Researcher: How does an antibody grip a surface crowded with arginines and lysines, where exposed backbone and small nonpolar patches lie among the charges? That is the problem posed by this site on a helix-turn-helix transcriptional regulator from Escherichia coli.

The target sequence is MNTNPNILTIREVAELTGISVGSIRRYIGKPDTNLFPMPFTERGKKLLWHRHEIEEWMNRPRGERLK

The starting antibody Fv is VH: QVQLQESGPGLVKPSETLSLTCTVSGGSISSGKYNWGWIRQPPGKGLEWIGSIYYNGRTFYNPSLKSRVTISVDTSKNQFSLKMNSMTAADTAVYYCARAGIYVSDNDNDYLSFYAAYWGQGTLVTVSS VL: QSALTQPPSVSGAPGQRVAISCTGSSANIGGGYVVHWYQQLPRTAPKLLIYGNDKRPSGVPDRFSGSQSGTSASLVITGLQPEDEADYFCQSNDDNSPGDVFGTGTKVTVL

In silico complex, binder last:
């Protein structure tokens, strides 16, 4: 369990965005099909995101969030 | 589709620096969030990962080579490059560039694994005086 | 040490089944990291054959299959054909060296 509120796990990203974990995995696995933020721990065992990157992405107009 | 082509000298003198360039065609280095890598193969031997550069500029290098390797990207030329200092005869190999594919684990460990989805044709680099 | 161990060679007659092992440790395959496989035909660059333990890219025949169990992975070729004569390499990740780790390579000979 992550105790830093500015660092999000995939489940916390799903809760924050309303996007399923399965869809998040699909987005980061096909980065040429979407603009979803990539995790910053790309080589680690645990996928982690910076909260500000997720919130910035969520604040974009809908056409600027996904291809 | 995406194609990769290595270019650079085929002969390097001992102690000098190897400089190779990979030209990407059929797609843009900047068009997605992909990783780009260098892999080498000594004649008659196996594959060795040298290093990778991620779309965001982060680099990861094979620990055994890290002290003498630099990978960089030039998006304006749609190229990425390898520099390897202090070459020796043991560095004689075919050098490949590659674009990584992404595997996303769906188990409890939740991680990314990268594989070489597209390969260049390779270029032989011989280290000889 | 990080290299994944493969048998140096395996052989089979046309139509037969061959299996290639890729043996690691708890630091790599045994730690839950998936295995990718490459085929290298003579005098050519390697080509992706299997990724994520058992997934075939488009264009790879279903007679190629992969699996993983414990600290090892396996590539199986059924219905062996003369064009399958090549070198095969596995690849995974390692906890102790977060770079990519290749197997030692296996030459498949078609008799």
């Amino acid at each position: 369990m992550n105790t830093n509120p500015n660092i999000l796990t995939i489940r916390e990203v799903a809760e924050l965005t309303g996007i399923s974990v399965g869809s998040i995995r699909r987005y980061i696995g096909k980065p040429d099909t979407n603009l979803f933020p990539m995790p910053f721990t790309e080589r680690g065992k645990k996928l982690l995101w910076h909260r500000h990157e997720i919130e910035e992405w969520m604040n974009r107009p809908r056409g600027e969030r996904l291809k | 589709q995406v194609q990769l082509q290595e270019s650079g000298p085929g002969l390097v003198k001992p102690s000098e620096t190897l400089s190779l360039t990979c030209t990407v065609s059929g797609g843009s280095i900047s068009s997605g969030k992909y990783n780009w890598g260098w892999i080498r193969q000594p004649p008659g031997k196996g594959l060795e990962w040298i290093g990778s550069i991620y779309y965001n500029g982060r680099t990861f290098y094979n620990p055994s080579l890290k002290s003498r390797v630099t990978i960089s990207v030039d998006t304006s030329k749609n190229q990425f490059s390898l520099k390897m200092n202090s070459m020796t005869a043991a560095d004689t190999a075919v050098y490949y560039c590659a674009r990584a594919g992404i595997y996303v684990s769906d188990n409890d460990n939740d991680y990314l694994s990268f594989y070489a989805a597209y390969w260049g044709q390779g270029t032989l680099v011989t280290v000889s005086s | 040490q990080s290299a994944l161990t493969q048998p140096p060679s395996v052989s089979g007659a046309p139509g037969q089944r061959v299996a290639i092992s890729c043996t690691g440790s708890s630091a790599n395959i045994g730690g839950g990291y998936v295995v990718h496989w490459y085929q290298q035909l003579p005098r050519t660059a390697p080509k992706l054959l299997i990724y994520g333990n058992d997934k075939r890219p488009s264009g790879v025949p279903d007679r190629f299959s992969g699996s993983q169990s414990g600290t090892s992975a396996s590539l199986v070729i059924t219905g062996l054909q003369p064009e399958d004569e090549a070198d095969y390499f596995c690849q995974s990740n390692d906890d102790n060296s977060p770079g990519d780790v290749f197997g030692t390579g296996t030459k498949v000979t078609v008799l």

Modeller: Every structure and binding effect here comes from calculation, and none from a laboratory measurement. HC and LC mark the antibody's heavy and light chains, numbered sequentially. At the start, HC CDR-H1 lies against the target loop around Pro31. CDR-H2 and LC CDR-L3 meet target Arg43, while CDR-H3 reaches from the helix carrying target Arg25 and Ile28 to target Leu47. Each candidate is compared with the parent, the best design so far.

Researcher: What does HC Asn35Asp, in CDR-H1, do?

Modeller: Predicted affinity increases, and this candidate becomes the parent. The asparagine has no steady target contact, whereas aspartate forms a salt bridge with target Arg43. HC Trp49 and Ser52 also engage that arginine, although LC Pro98 loses its hydrogen bond to it. The likely benefit is a complementary charge with almost no added bulk.

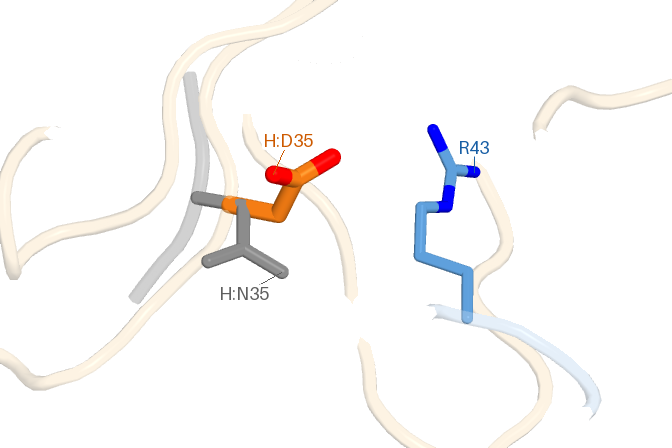
HC Asn35Asp beside target Arg43, with the old side chain gray, the new one orange and the target blue. These views use one predicted model apiece and draw its polar contacts as dashes; the text follows the consensus of the predictions, so the two can differ.

Researcher: How about HC Lys33Ser in CDR-H1 with HC Asp108Glu in CDR-H3?

Modeller: The calculation strongly disfavors the pair. Serine still rests against target Pro31 and Met38, as lysine does, and neither acid at HC 108 has a steady contact. The contacts don't explain the drop, so the parent stays with neither substitution singled out.

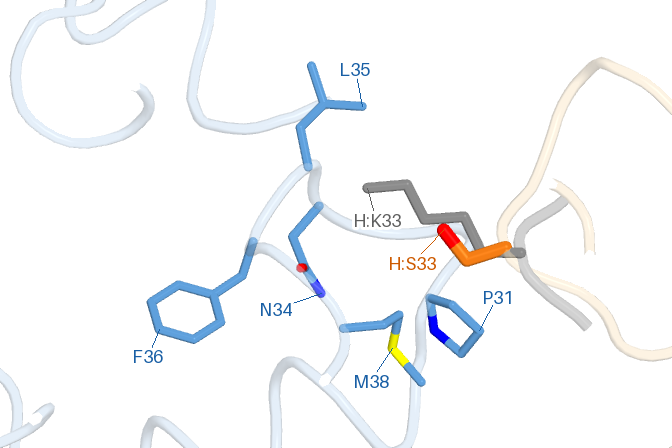
HC Lys33Ser near target Pro31, Phe36 and Met38.

Researcher: What happens with HC Asp110Met and Tyr111Gly, neighbors in CDR-H3?

Modeller: Together they increase predicted affinity, and both are carried forward. HC Asp110 gives up a salt bridge with target Arg25 and its backbone hydrogen bond and packing with Leu47, while HC Tyr111 gives up packing against target Gly44. Their replacements only graze this loop. However, the backbones of HC Ser105 and Asp106 now hydrogen-bond to target Arg25, and HC Asp108 meets target Ile10. The pair may let CDR-H3 settle into a better fit.

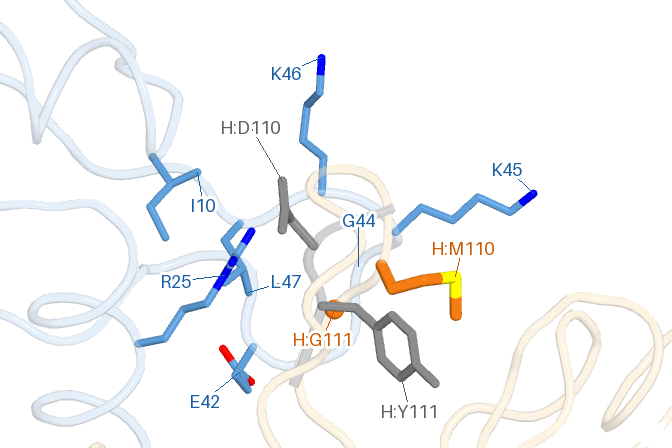
HC Asp110Met and Tyr111Gly with target Arg25 and the loop from Gly44 to Leu47.

Researcher: And HC Phe60Asn in CDR-H2 with LC Gly31Ala in CDR-L1?

Modeller: This candidate is favored by the calculation and takes over as parent. Asparagine lies against target Arg43 as the phenylalanine does, and LC 31 has no steady contact in either form. Elsewhere, HC Lys33 gains hydrogen bonds to the backbone of target Pro31 and Phe36, and LC Asp95 meets target Lys45, while HC Tyr34 and Ser52 lose hydrogen bonds. The benefit may be indirect, and it cannot be assigned to either substitution.

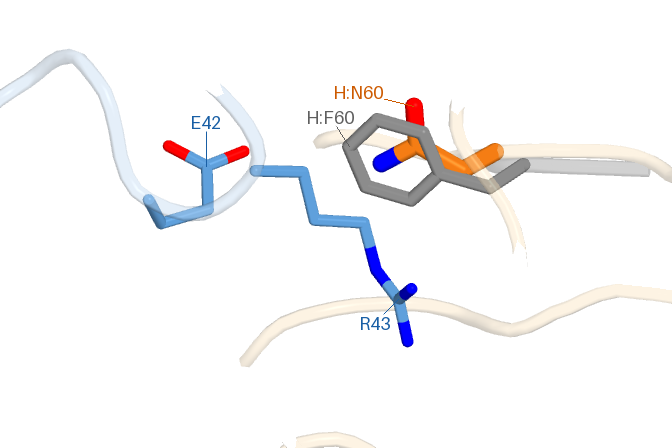
HC Phe60Asn beside target Glu42 and Arg43.

Researcher: What about reversing a charge in CDR-H1 with HC Lys33Glu?

Modeller: Predicted affinity decreases sharply. Lysine packs against target Pro31 and Met38 and hydrogen-bonds to the backbone of that loop, whereas glutamate only brushes Pro31. A carboxylate cannot donate a hydrogen bond to a backbone carbonyl, so an acid probably suits this spot poorly, however basic the site is overall.

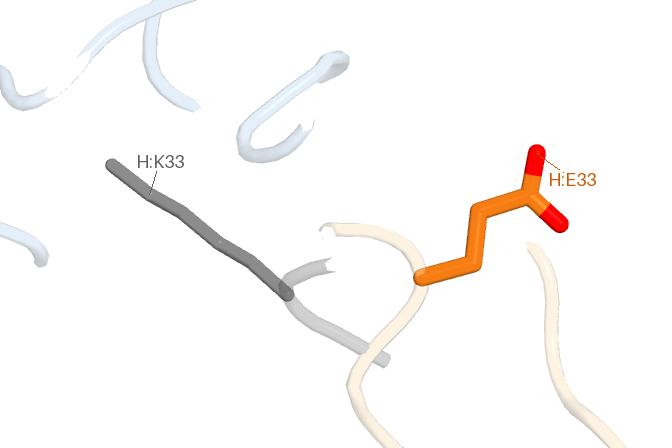
HC Lys33Glu, with the old binder laid onto the new pose and no target residue close enough to be drawn.

Researcher: How does HC Tyr54Arg, in CDR-H2, fare?

Modeller: It is heavily disfavored by the calculation. The tyrosine packs against target Glu42, but arginine forms no salt bridge there and only skims target Pro39, Phe40 and Thr41. HC Arg58, Leu112 and Phe114 also lose their packing against Glu42. The ring seems to support a cluster that a flexible, charged side chain does not hold together.

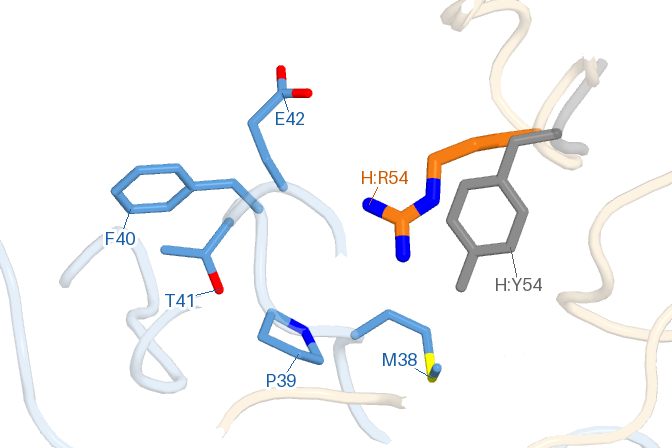
HC Tyr54Arg beside the target stretch from Met38 to Glu42.

Researcher: Suppose HC Asn60Phe restores the starting residue, alongside HC Gly111Trp?

Modeller: Predicted affinity falls steeply. In the parent, HC Asn60 touches target Arg43 and HC Gly111 makes a backbone hydrogen bond with target Lys45. With both changed, no reliable binding arrangement emerges. Earlier parents accommodate HC Phe60, so the bulky tryptophan is the likelier cause, though this pair doesn't isolate it.

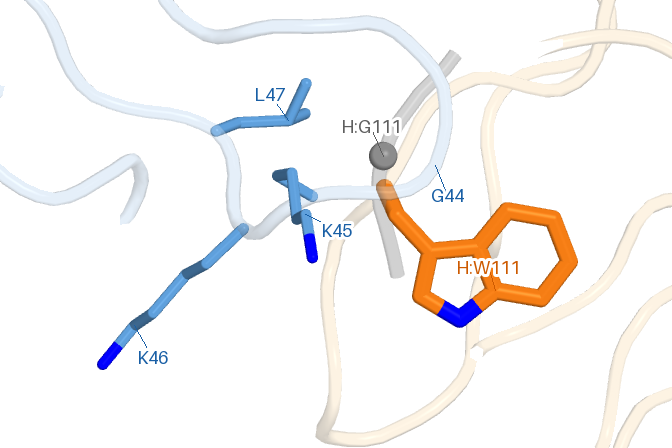
HC Gly111Trp beside target Gly44, Lys45, Lys46 and Leu47.

Researcher: What comes of HC Leu112Phe, in CDR-H3?

Modeller: Predicted affinity decreases. Leucine sits against target Glu42 and Leu47, while phenylalanine keeps Leu47 and reaches Ile28, Met38 and Pro39. Those are suitable nonpolar partners, but HC Arg58 loses its salt bridge with target Glu42, and HC Gly111 its backbone bond with target Lys45. The larger ring appears to gain packing at its neighbors' expense.

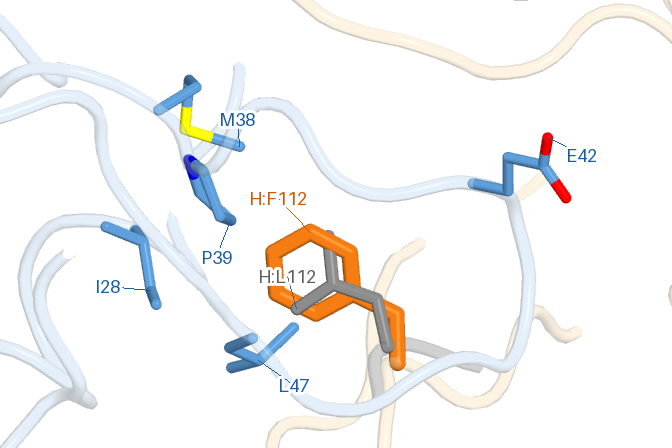
HC Leu112Phe among target Ile28, Met38, Pro39, Glu42 and Leu47.

Researcher: And HC Val104Glu, in the same loop?

Modeller: The calculation disfavors it by a wide margin. Valine packs against target Arg25 and Ile28, and with glutamate the complex cannot be placed with confidence. Although an arginine is nearby, this position probably needs a nonpolar group to cover the isoleucine and the arginine's hydrocarbon stem.

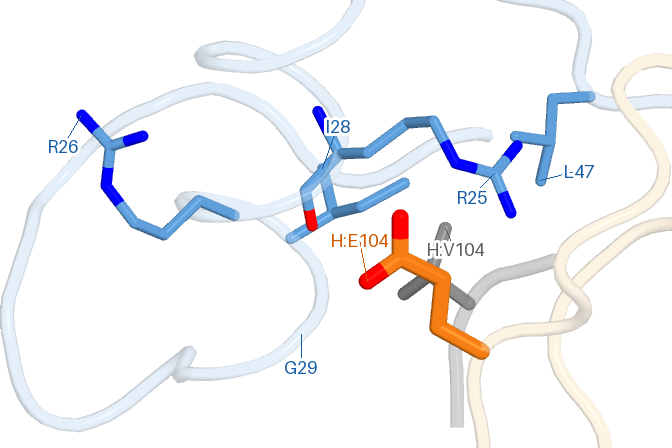
HC Val104Glu near target Arg25, Ile28 and Leu47.

Researcher: What is the effect of HC Ile102Gln in CDR-H3 with LC Asp100Glu in CDR-L3?

Modeller: There is a large decrease in predicted affinity. HC Ile102 covers target Gly29 and Pro31, but glutamine leaves them and makes only glancing contact with target Arg43. The LC glutamate fails to keep the aspartate's salt bridge to Arg43, and HC Lys33 loses its hold on target Pro31 and Phe36. Either the added polarity or the longer acid could be responsible.

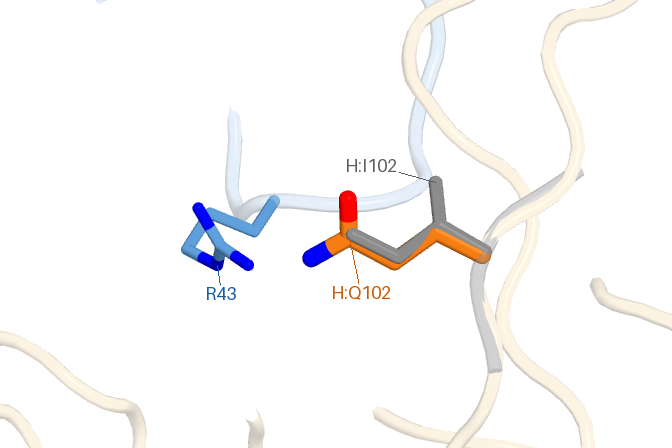
HC Ile102Gln with target Arg43, the old binder laid onto the new pose.

Researcher: How do HC Asn107Gly and Met110Ser, both in CDR-H3, compare with the parent?

Modeller: They are disfavored by the calculation. The original residues touch the target only lightly, whereas the glycine backbone hydrogen-bonds to target Arg25 and the serine backbone to target Lys45 and Leu47. Meanwhile HC Asp108 loses its salt bridge with target Arg25 and its packing against Arg11. The new bonds may not repay those losses, and glycine could also make the unbound loop more flexible.

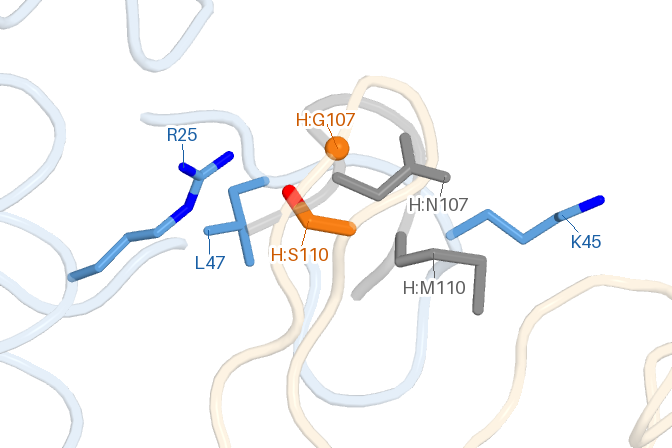
HC Asn107Gly and Met110Ser with target Arg25, Lys45 and Leu47.

Researcher: What about HC Ile102Leu together with HC Gly111His?

Modeller: Predicted affinity is much lower. No dependable pose remains to show the parent's packing against target Gly29 and Pro31 or its backbone bond with target Lys45. Leucine keeps the nonpolar character but moves the branch point, and histidine puts a ring where there was no side chain. Either might spoil the fit.

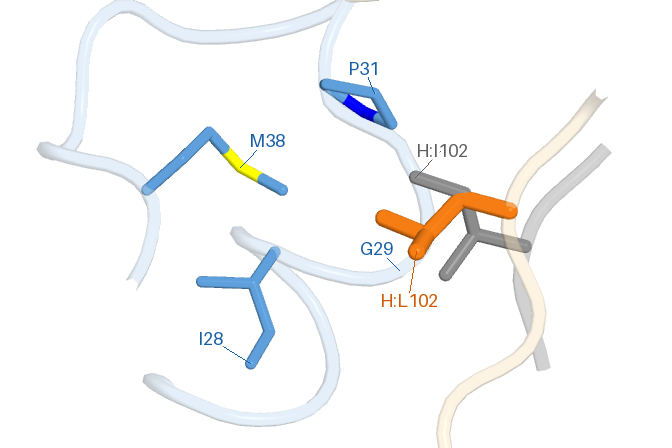
HC Ile102Leu near target Ile28, Gly29, Pro31 and Met38.

Researcher: And HC Asp35Tyr combined with HC Asp108Glu?

Modeller: This pair is strongly disfavored by the calculation. Tyrosine trades the salt bridge with target Arg43 for packing against Met38 and a hydrogen bond to the Pro39 backbone. HC Asp108 bridges target Arg11 and Arg25, but glutamate keeps only Arg11. The pose shifts, and HC Lys33 loses its bonds to target Pro31 and Phe36. The lost charge pairs plausibly matter, though their shares cannot be separated.

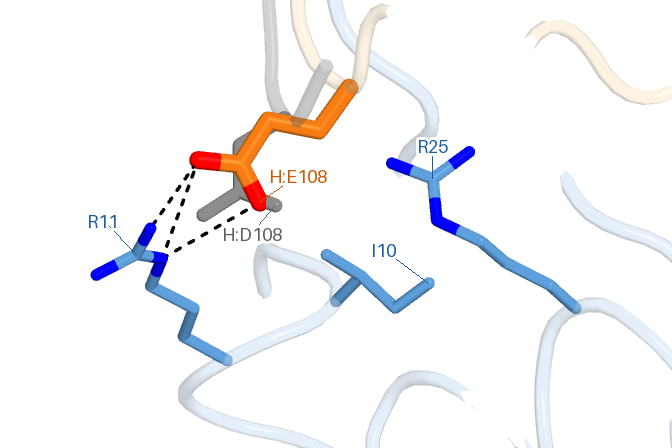
HC Asp108Glu beside target Ile10, Arg11 and Arg25.

Researcher: What does HC Val104Gln do?

Modeller: It sharply decreases predicted affinity. Glutamine keeps valine's contact with target Arg25 but loses Ile28, and HC Tyr54 and Arg58 let go of target Glu42. Since the neutral amide fares badly as well as the acid, charge alone is an unlikely explanation. A compact, nonpolar side chain seems to be what fits.

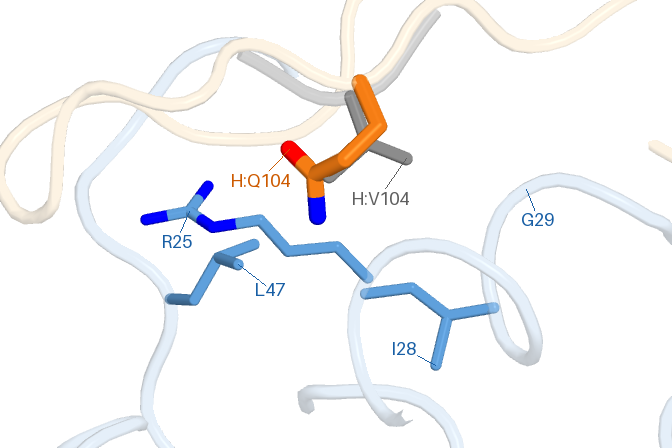
HC Val104Gln near target Arg25, Ile28 and Leu47.

Researcher: How does HC Gly111Gln fare on its own?

Modeller: Predicted affinity drops far below the parent's. In place of glycine's backbone bond with target Lys45, there is no trustworthy pose at all. This isolates the position and agrees with the tryptophan and histidine candidates. The starting design accommodates tyrosine here, so the apparent need for glycine's small size or backbone freedom probably belongs to the remodelled loop.

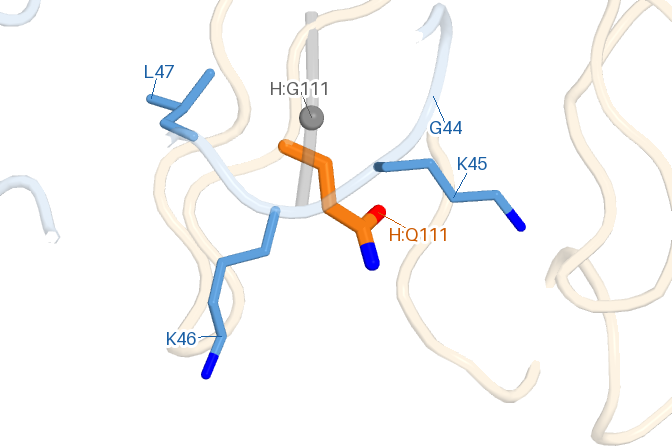
HC Gly111Gln beside the target loop from Gly44 to Leu47.

Researcher: And HC Lys33Val?

Modeller: The calculation strongly disfavors it. Valine preserves the packing against target Pro31 and Met38 but loses the hydrogen bonds to the Pro31 and Phe36 backbone. Taken with the serine and glutamate candidates, this suggests that packing is insufficient and that lysine's reach and positive tip matter.

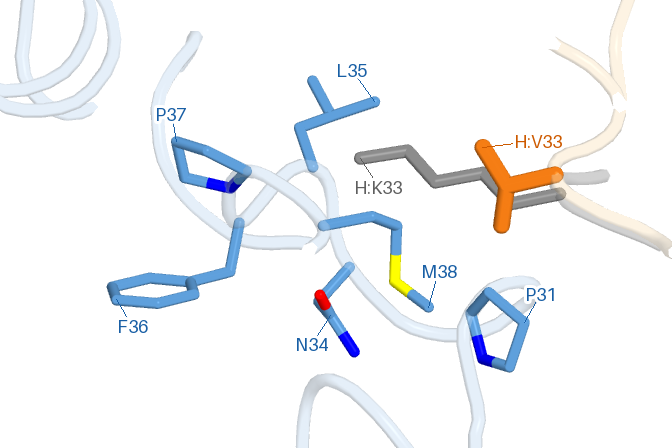
HC Lys33Val near target Pro31, Phe36 and Met38.

Researcher: Which design comes out best overall?

Modeller: The one carrying HC Asn35Asp, Phe60Asn, Asp110Met and Tyr111Gly with LC Gly31Ala. Its predicted affinity is far higher than the starting design's, and its interface is modelled with confidence.

Its sequence is VH: QVQLQESGPGLVKPSETLSLTCTVSGGSISSGKYDWGWIRQPPGKGLEWIGSIYYNGRTNYNPSLKSRVTISVDTSKNQFSLKMNSMTAADTAVYYCARAGIYVSDNDNMGLSFYAAYWGQGTLVTVSS VL: QSALTQPPSVSGAPGQRVAISCTGSSANIGAGYVVHWYQQLPRTAPKLLIYGNDKRPSGVPDRFSGSQSGTSASLVITGLQPEDEADYFCQSNDDNSPGDVFGTGTKVTVL

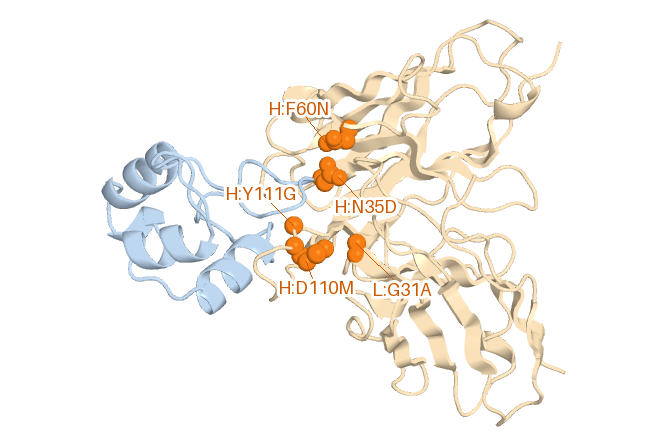
The whole final complex, with the target pale blue, the binder pale orange and the side chains that differ from the start as orange spheres.

Researcher: So what does this target want from a binder?

Modeller: The predictions favor short acids placed at its arginines: HC Asp35 and LC Asp100 at target Arg43, and HC Asp108 at target Arg11 and Arg25. Only Asp35 is supported by a lone substitution. They also favor HC Lys33 against the target loop around Pro31, and HC Tyr54 and Leu112 around target Glu42, where HC Arg58 supplies the opposite charge. Branched nonpolar residues suit the target's helix and the loop just after it, with HC Val104 on Ile28 and, less certainly, HC Ile102 on Gly29 and Pro31. Glycine at HC 111 appears to let the backbone pair with target Lys45.

The calculations argue against acids added merely because the site is basic, polar side chains at HC 104, and extra bulk at HC 111 or 112 in this loop. They also caution against gaining new contacts at the cost of established salt bridges and backbone hydrogen bonds.